# Designing a minibinder against a Legionella DUF2490 protein

The target is the DUF2490 domain-containing protein from Legionella septentrionalis.

Target sequence: MKINNLFSLLMLLFSSTLFAGKTFTGSWDGITLTTDPHKPFFFYFQTEGRFYNSYVRDELFTRSAIGYSASKKLSLWAGYDFFQSLHDSKEIVQGVWQQGQYQLIDVEKLTFTWRSRLEERFATFGAGTALRLRNRALIQFNKLIQNKLSPIIYDEVFLNLNHPDWVSSKTLSQNRFFLGARFPVKENTSVVMGYINRQNYNTYETTQDQVLSIMLEVTIE

Starting binder: DKMEELIDKIIDAGKSVIIKDYDDEEQFVRRFRRELLKRKLSKALKAEVIVQPDGSYLIRAVKKKQ

Folding the sequences together gives this model.
């Protein structure tokens, strides 16, 4: 598959979901820490503030995970997510999840990675466990611009596998599209920044978020 | 606060309430569900939301059929 055809496919998948009743703007700013993924087991930690043009939507997000390098191309993960409203600290969503990540293409100029994650989610504002499946396709163009900057594009589809009252009645829960780049800062440290469009297919209406994402990514040896 | 007053009208008086501030609709629904859990009503009741032509939300409690 030629690079232009793959990029065009991802843009077509993204464009098919651009209908929303309300639009919010925001920024997601955070840090990730990952231990060496070439060892059999590795650890991942993430903390992120999510801020919007509506302050009642602001939230704190953290993630902790253990990964296993099953092969050079395949990693298996288990993790925990914590979301808390910054406006109402009693509003908390927690989840545990299991993931497989597979590197479909790994050549000098380009990587293509698939990720599938099954989540079990709990909320302080609703009864019942929500089951959600996420699938992500990610392309990175290695050091394409000025032999430093690596463009990144991904699309992620979120599917509700059941429907407790506190999640959408729709199977398609969310679509998340990213367009941005990785900037190396120093050894083992990069900044990934870009644009996220998040389509939320809520029971009552579709909303979207237009987000500036800034992530400091650190690998710990 | 205003959200608790509106929730009391919905639960205690059985009334429908119109929410005019779109920024608060998901928060209002979450707080309403949390109040149902606190009052041990979440198995009997759920929120029903109807989007009005002007974009406002009509919210009421309805009985669960289970």
């Amino acid at each position: 598959m030629k690079i232009n055809n793959l990029f065009s496919l991802l843009m077509l998948l993204f464009s098919s979901t651009l209908f929303a009743g309300k639009t919010f703007t925001g920024s997601w700013d955070g840090i990730t820490l990952t231990t060496d993924p070439h060892k059999p087991f590795f650890f991942y930690f993430q903390t992120e503030g999510r801020f919007y043009n509506s302050y009642v939507r602001d939230e704190l997000f953290t993630r902790s995970a253990i990964g296993y390098s099953a092969s050079k191309k395949l990693s298996l993960w288990a993790g925990y997510d914590f979301f808390q409203s910054l406006h109402d600290s009693k509003e908390i969503v927690q989840g545990v999840w299991q993931q497989g990540q597979y590197q479909l293409i790994d050549v000098e100029k380009l990587t293509f990675t698939w990720r599938s994650r099954l989540e079990e989610r709990f909320a302080t504002f609703g009864a019942g466990t929500a089951l959600r499946l996420r699938n992500r396709a990610l392309i990175q163009f290695n050091k394409l611009i000025q032999n430093k900057l690596s463009p990144i594009i991904y699309d992620e589809v979120f599917l509700n596998l059941n429907h407790p009252d506190w999640v959408s009645s729709k199977t398609l829960s969310q679509n998340r599209f990213f367009l941005g780049a990785r900037f190396p800062v120093k050894e083992n440290t990069s900044v990934v920044m870009g644009y996220i469009n998040r389509q939320n297919y809520n029971t009552y209406e579709t909303t979207q978020d237009q987000v500036l994402s800034i992530m400091l990514e650190v690998t710990i040896e | 606060d205003k959200m608790e007053e509106l929730i009391d009208k919905i639960i205690d008086a059985g009334k429908s309430v119109i929410i005019k501030d779109y920024d608060d609709e998901e928060q209002f629904v979450r707080r309403f569900r949390r109040e149902l859990l606190k009052r041990k009503l979440s198995k009997a009741l759920k929120a029903e939301v109807i989007v009005q032509p002007d974009g406002s939300y009509l919210i009421r409690a309805v009985k669960k059929k289970q």

All structures here are computed, and whether a design counts as better or worse depends on its predicted interface, not on any measured affinity.

## Binder helix 2 and strand 2

The first design makes the substitution D23->A in binder helix 2, where the aspartate rests against target S54. It is predicted to improve binding and becomes the working design. The alanine lies against target R57. Binder Y22 gains a hydrogen bond to target N202 and contact with T207, and binder R34 reaches target K90, while binder E25 loses its salt bridge to target K22. The smaller side chain may let the helix settle more favorably.

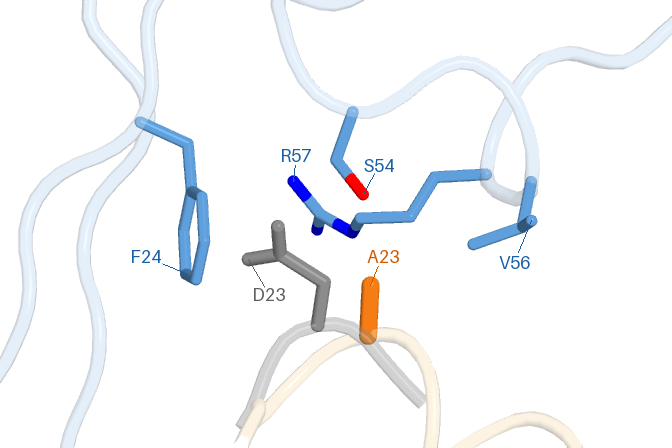
D23->A near target F24, S54, V56 and R57, with the old side chain gray, the new one orange and target residues blue. The close-ups each come from a single predicted structure, whose polar contacts are dashed; the text counts only contacts that most of the models share.

Further along the helix, R33->I replaces an arginine that hydrogen-bonds to the backbone of target D165 and leans on W166. This design ranks lower. Isoleucine touches both residues but cannot make the hydrogen bond. Despite some new contacts elsewhere, binder Y22 loses target F24, N202 and T207, suggesting that the short, branched side chain shifts the helix.

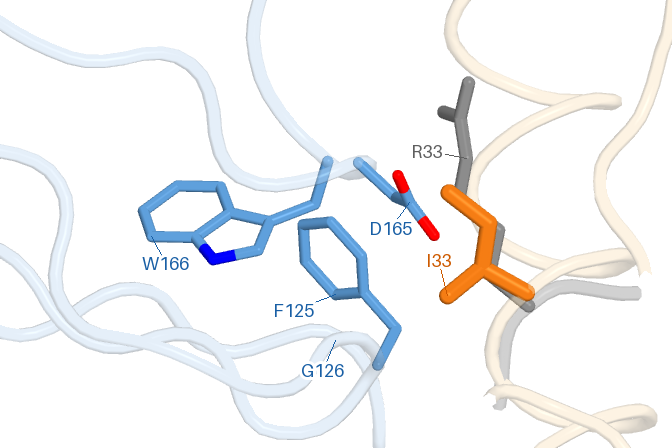
R33->I with target F125, G126, D165 and W166.

Y22->W/S42->M changes a loop serine that only grazes target A127 and D165, together with the tyrosine that sits against target K22, F24 and T207 and hydrogen-bonds to N202. The pair is predicted to destabilize the complex. The tryptophan merely brushes target K22, and the methionine makes only glancing contacts. Losing the tyrosine's fit and hydroxyl is the likelier cause, though neither substitution is tested alone.

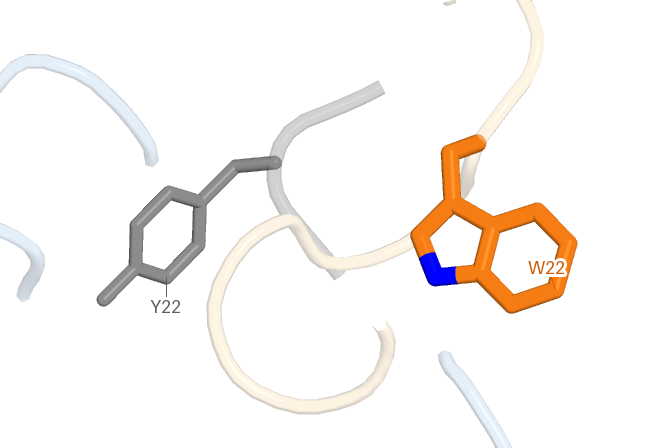
Y22->W, with the old binder overlaid on the new pose and no target residue close enough to draw.

In binder strand 2, E48->H/V51->A alters two neighbors of target Y204: the glutamate skims it and the valine presses against it. Predicted binding is greatly reduced, and the binder can no longer be placed reliably. Alanine may leave too little nonpolar surface against the ring, but the loss of the glutamate could also matter.

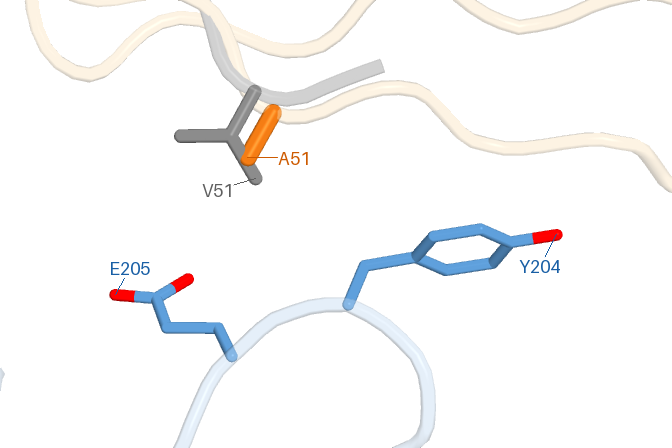
V51->A with target Y204 and E205.

Back in helix 2, Q27->E puts a charge on a side chain that hydrogen-bonds to target H87. The design ranks far lower, with no trustworthy bound arrangement to inspect. One possibility is that a carboxylate is unwelcome near the acidic target residues D88 and E91.

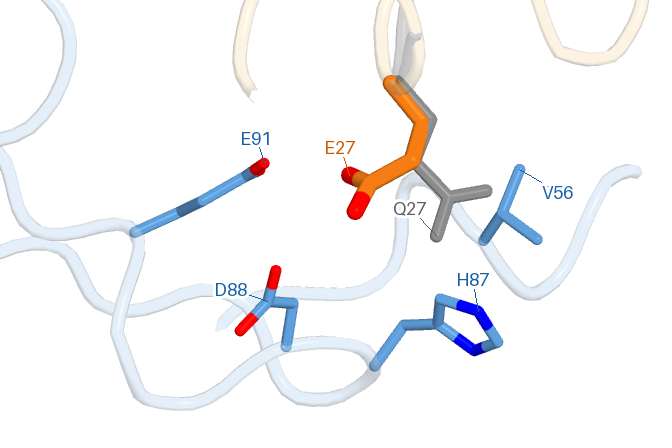
Q27->E overlaid on the earlier design's pose, with target V56, H87, D88 and E91.

## Around target F125, D165 and W166

M3->W/R33->M pairs a helix 1 position that has no lasting target contact with the arginine that meets target W166 and the D165 backbone. This is expected to enhance affinity, and both substitutions join D23->A in the working design. Binder M33 lies against target F125 and W166, W3 stays off the interface, and binder Q27 loses its bond to target H87. Flexible methionine plausibly fits these aromatic rings better than isoleucine does, although a contribution from W3 cannot be excluded.

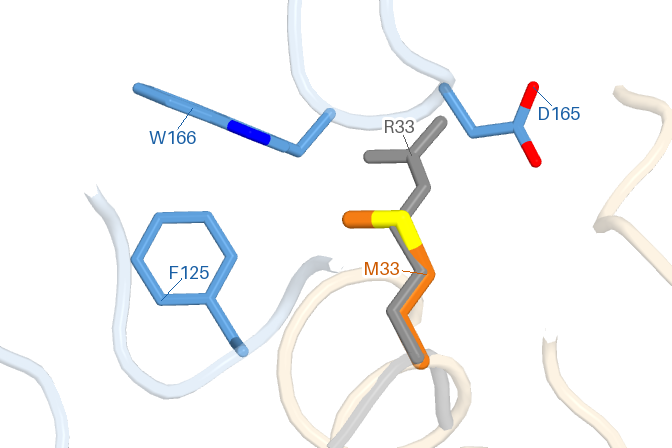
R33->M with target F125, D165 and W166.

One helical turn on, L37->I reshapes the leucine that covers target F125, G126 and A127. It is predicted to impair binding severely. Isoleucine keeps F125 and G126 but misses A127, while binder R34 picks up target T124. That is a modest contact change for so large an effect. Branching next to the backbone may suit both the helix and this target loop poorly.

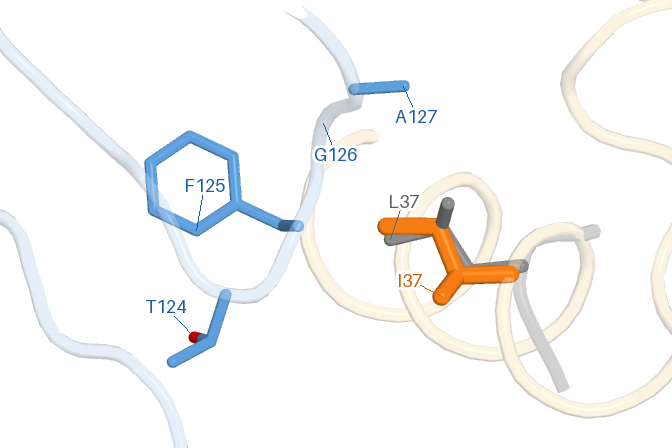
L37->I beside target T124, F125, G126 and A127.

K46->N shortens a strand 2 lysine that lies against target D165. Predicted binding is reduced. Asparagine still touches D165, but binder M33 trades its contact with target F125 for one with D165. Removing a positive charge beside the aspartate probably costs something, as may the altered methionine packing.

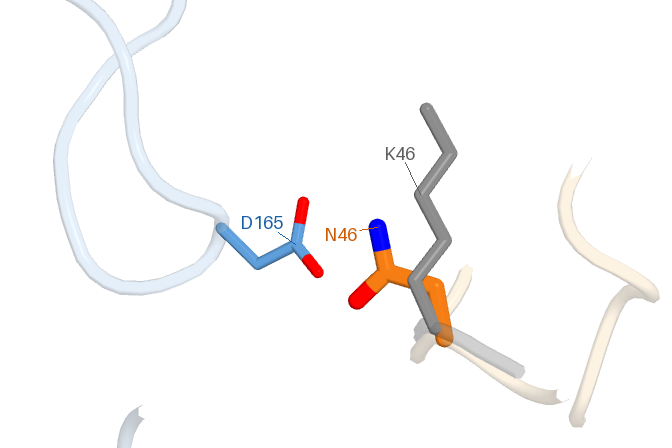
K46->N next to target D165.

## Target V56, H87 and the Y204 region

Q27->E returns in the updated working design, where the glutamine now touches target V56 and hydrogen-bonds to its backbone. The design ranks lower. Glutamate gives up V56 and bonds to target H87 instead. It lacks the amide's hydrogen-bond donor and adds charge near target E91, either of which could explain why glutamine is preferred in both backgrounds.

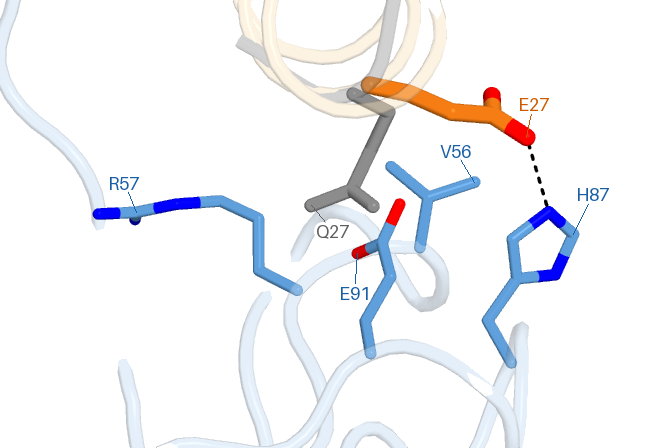
Q27->E with target V56, R57, H87 and E91.

V49->M lengthens a strand 2 valine that rests on target Y204. This is predicted to destabilize the complex strongly. Methionine still reaches Y204, but binder Y22 loses its bond to target N202, binder A23 leaves target R57, and binder L37 leaves target A127. The extra length seems to push the binder out of position, with effects along helix 2.

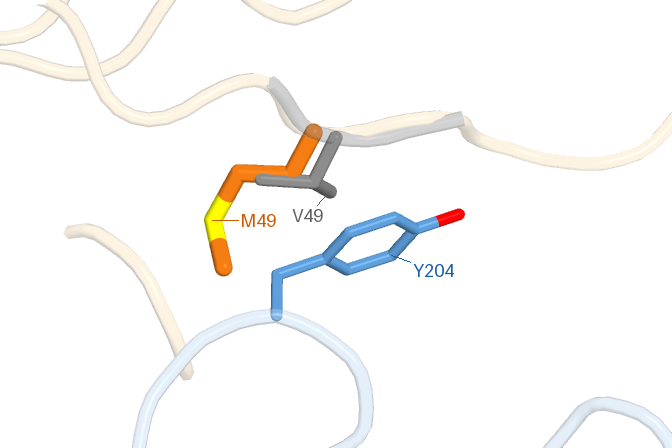
V49->M beside target Y204.

In strand 3, Y57->F removes the hydroxyl from a tyrosine that hydrogen-bonds to target K22 and E205 and also lies against the latter. Expected affinity falls sharply. Phenylalanine holds no persistent contact, and binder Y22 loses target F24, N202 and T207, although binder D24 gains target F24 and R57. The hydroxyl appears to help position this whole side of the binder.

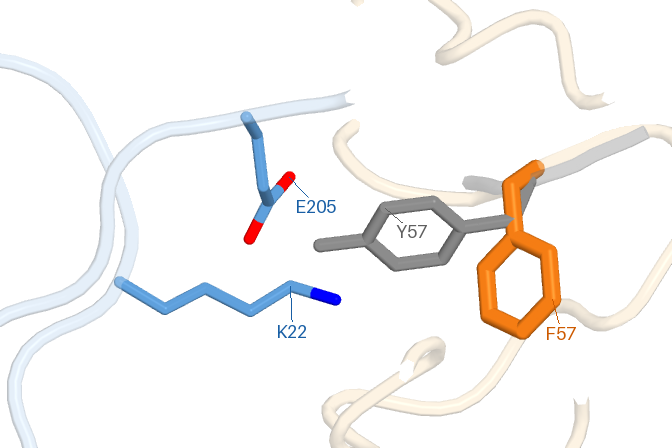
Y57->F with target K22 and E205.

## Along binder helix 2 and its surroundings

L37->R/E48->K places positive charges at the leucine covering target F125, G126 and A127 and at the glutamate on the fringe of target Y204. The design ranks far lower, and no dependable binding mode emerges. Arginine is probably a poor match for the leucine's nonpolar patch, in keeping with the sensitivity seen for L37->I, but its effect cannot be separated from the lysine's.

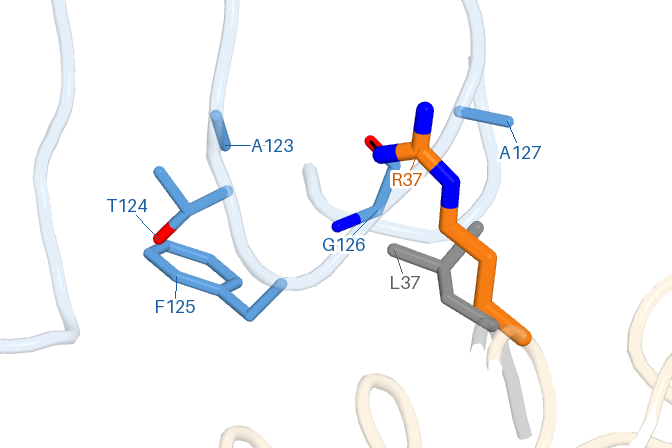
L37->R with target A123, T124, F125, G126 and A127.

K2->E/K38->E reverses two charges, in helices 1 and 2, where neither lysine consistently touches the target. Predicted binding is essentially unchanged, and the pair is not kept. The glutamates also stay clear of the target, which likely explains the indifference.

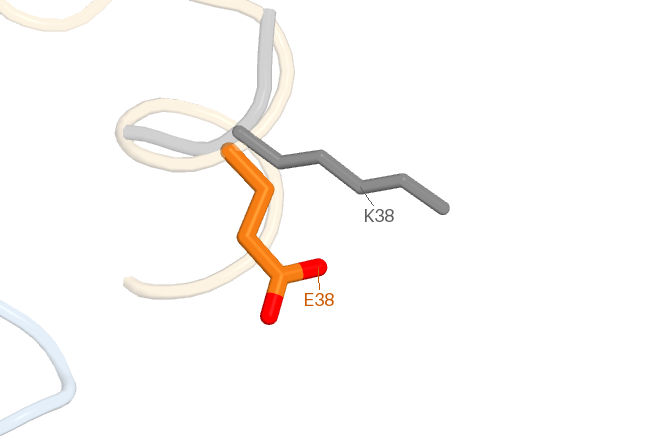
K38->E, with no target residue near enough to show.

E25->M replaces a helix 2 glutamate that has no regular partner on the target in the working design. It is predicted to stabilize the complex and is carried forward. Methionine just brushes target Y204, and binder A23 gains target F24. Meanwhile, binder R34 loses a salt bridge to target E91, and binder G55 and Y57 lose hydrogen bonds to target K22. These contacts do not clearly explain the gain, though removing a negative charge in the vicinity of target E205 might help.

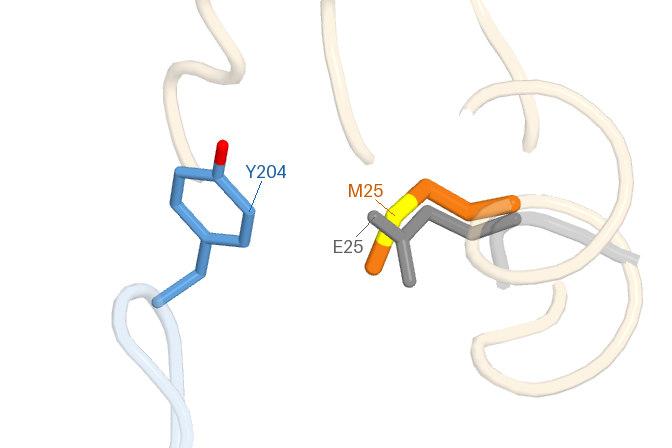
E25->M near target Y204.

## Binder strand 3 and helix 1

Y57->K puts lysine in place of the tyrosine that still hydrogen-bonds to target E205. This is expected to reduce affinity greatly. The lysine forms a salt bridge with E205 and binder R31 forms another with target D88, but binder L37 loses target A127. Taken with Y57->F, the result suggests that neither a ring nor a polar tip is enough alone: tyrosine supplies a hydrogen-bonding group on a rigid support.

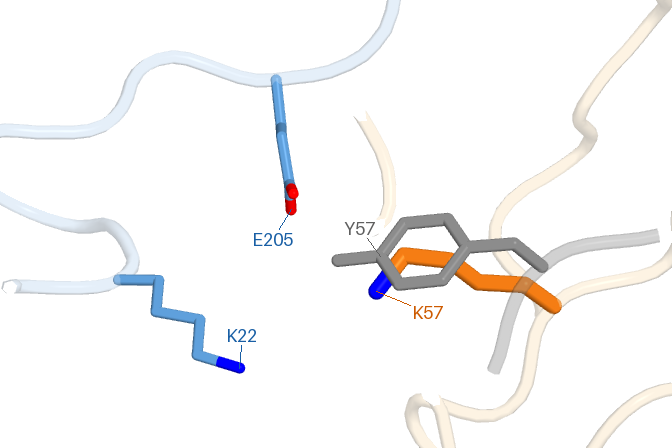
Y57->K with target K22 and E205.

E5->R/K9->A changes two helix 1 residues with no sustained target contact. The design ranks about level, so the working design stays as it is. Neither new residue engages the target, consistent with this surface lying outside the interface.

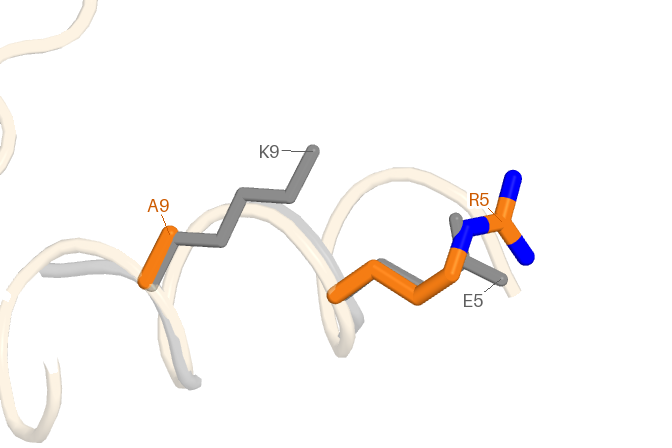
E5->R/K9->A, with no target residue within drawing distance.

## Target D88 and the loop after binder helix 2

R31->H/R34->N replaces two helix 2 arginines. Binder R31 only grazes target D88, whereas R34 forms a salt bridge with it and lies along target K90 and F125. The pair is predicted to impair binding. Histidine hydrogen-bonds to target D88 and E91, asparagine touches target F125 and makes a backbone-to-backbone bond with it, and binder Q27 regains target H87. These bonds apparently do not make up for arginine's charge and reach, though either substitution could be responsible.

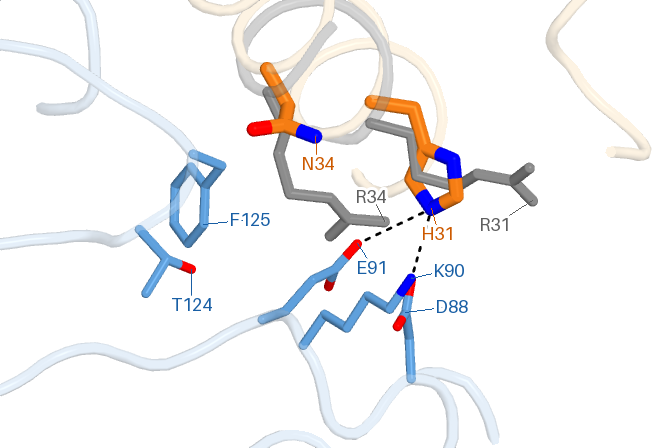
R31->H/R34->N with target D88, K90, E91, T124 and F125.

K40->G removes the side chain of a binder loop lysine that does not steadily meet the target. Predicted binding is about the same, and the substitution is not adopted. Glycine makes no lasting contact either, and the loop presumably tolerates its flexibility.

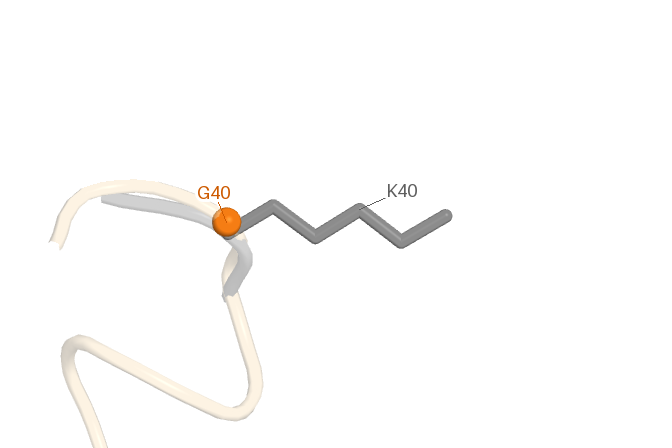
K40->G, with no target residue close enough to appear.

## What this target wants from a binder

The best design overall carries M3->W/D23->A/E25->M/R33->M. It ranks far higher than the start, and its interface is predicted with confidence.

Final binder: DKWEELIDKIIDAGKSVIIKDYADMEQFVRRFMRELLKRKLSKALKAEVIVQPDGSYLIRAVKKKQ

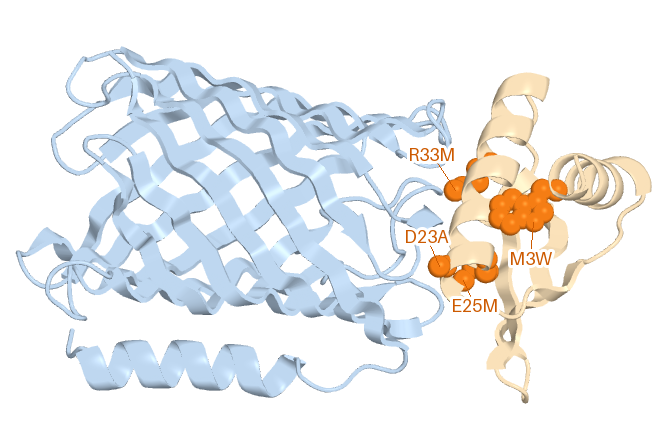
The whole final complex, with the target pale blue, the binder pale orange and side chains that differ from the start as orange spheres.

The predictions favor an interface carried mainly by binder helix 2. At one end, they prefer tyrosine at 22, against target K22, F24 and T207 and bonded to N202, then a small alanine at 23 and a neutral glutamine at 27. Methionine is preferred to glutamate at 25. At the other end, they favor methionine at 33 against target F125 and W166, tested only alongside binder W3, and leucine at 37 over target F125, G126 and A127.

Outside the helix, the preferences are a compact valine at 49 against target Y204, tyrosine at 57 bonded to target E205, and lysine at 46 beside target D165. Modelled salt bridges join binder E26, R30, R34 and K64 to target R57, E91, D88 and D165, respectively, though none of these positions is tested alone.

The predictions argue against isoleucine at binder positions 33 or 37, glutamate at 27, methionine at 49, and phenylalanine or lysine at 57, so even conservative swaps can be costly here. Paired substitutions also counsel caution with tryptophan at 22, arginine at 37, and changes to R31, R34, E48 or V51. The changes tried at binder positions 2, 5, 9, 38 and 40 make little predicted difference.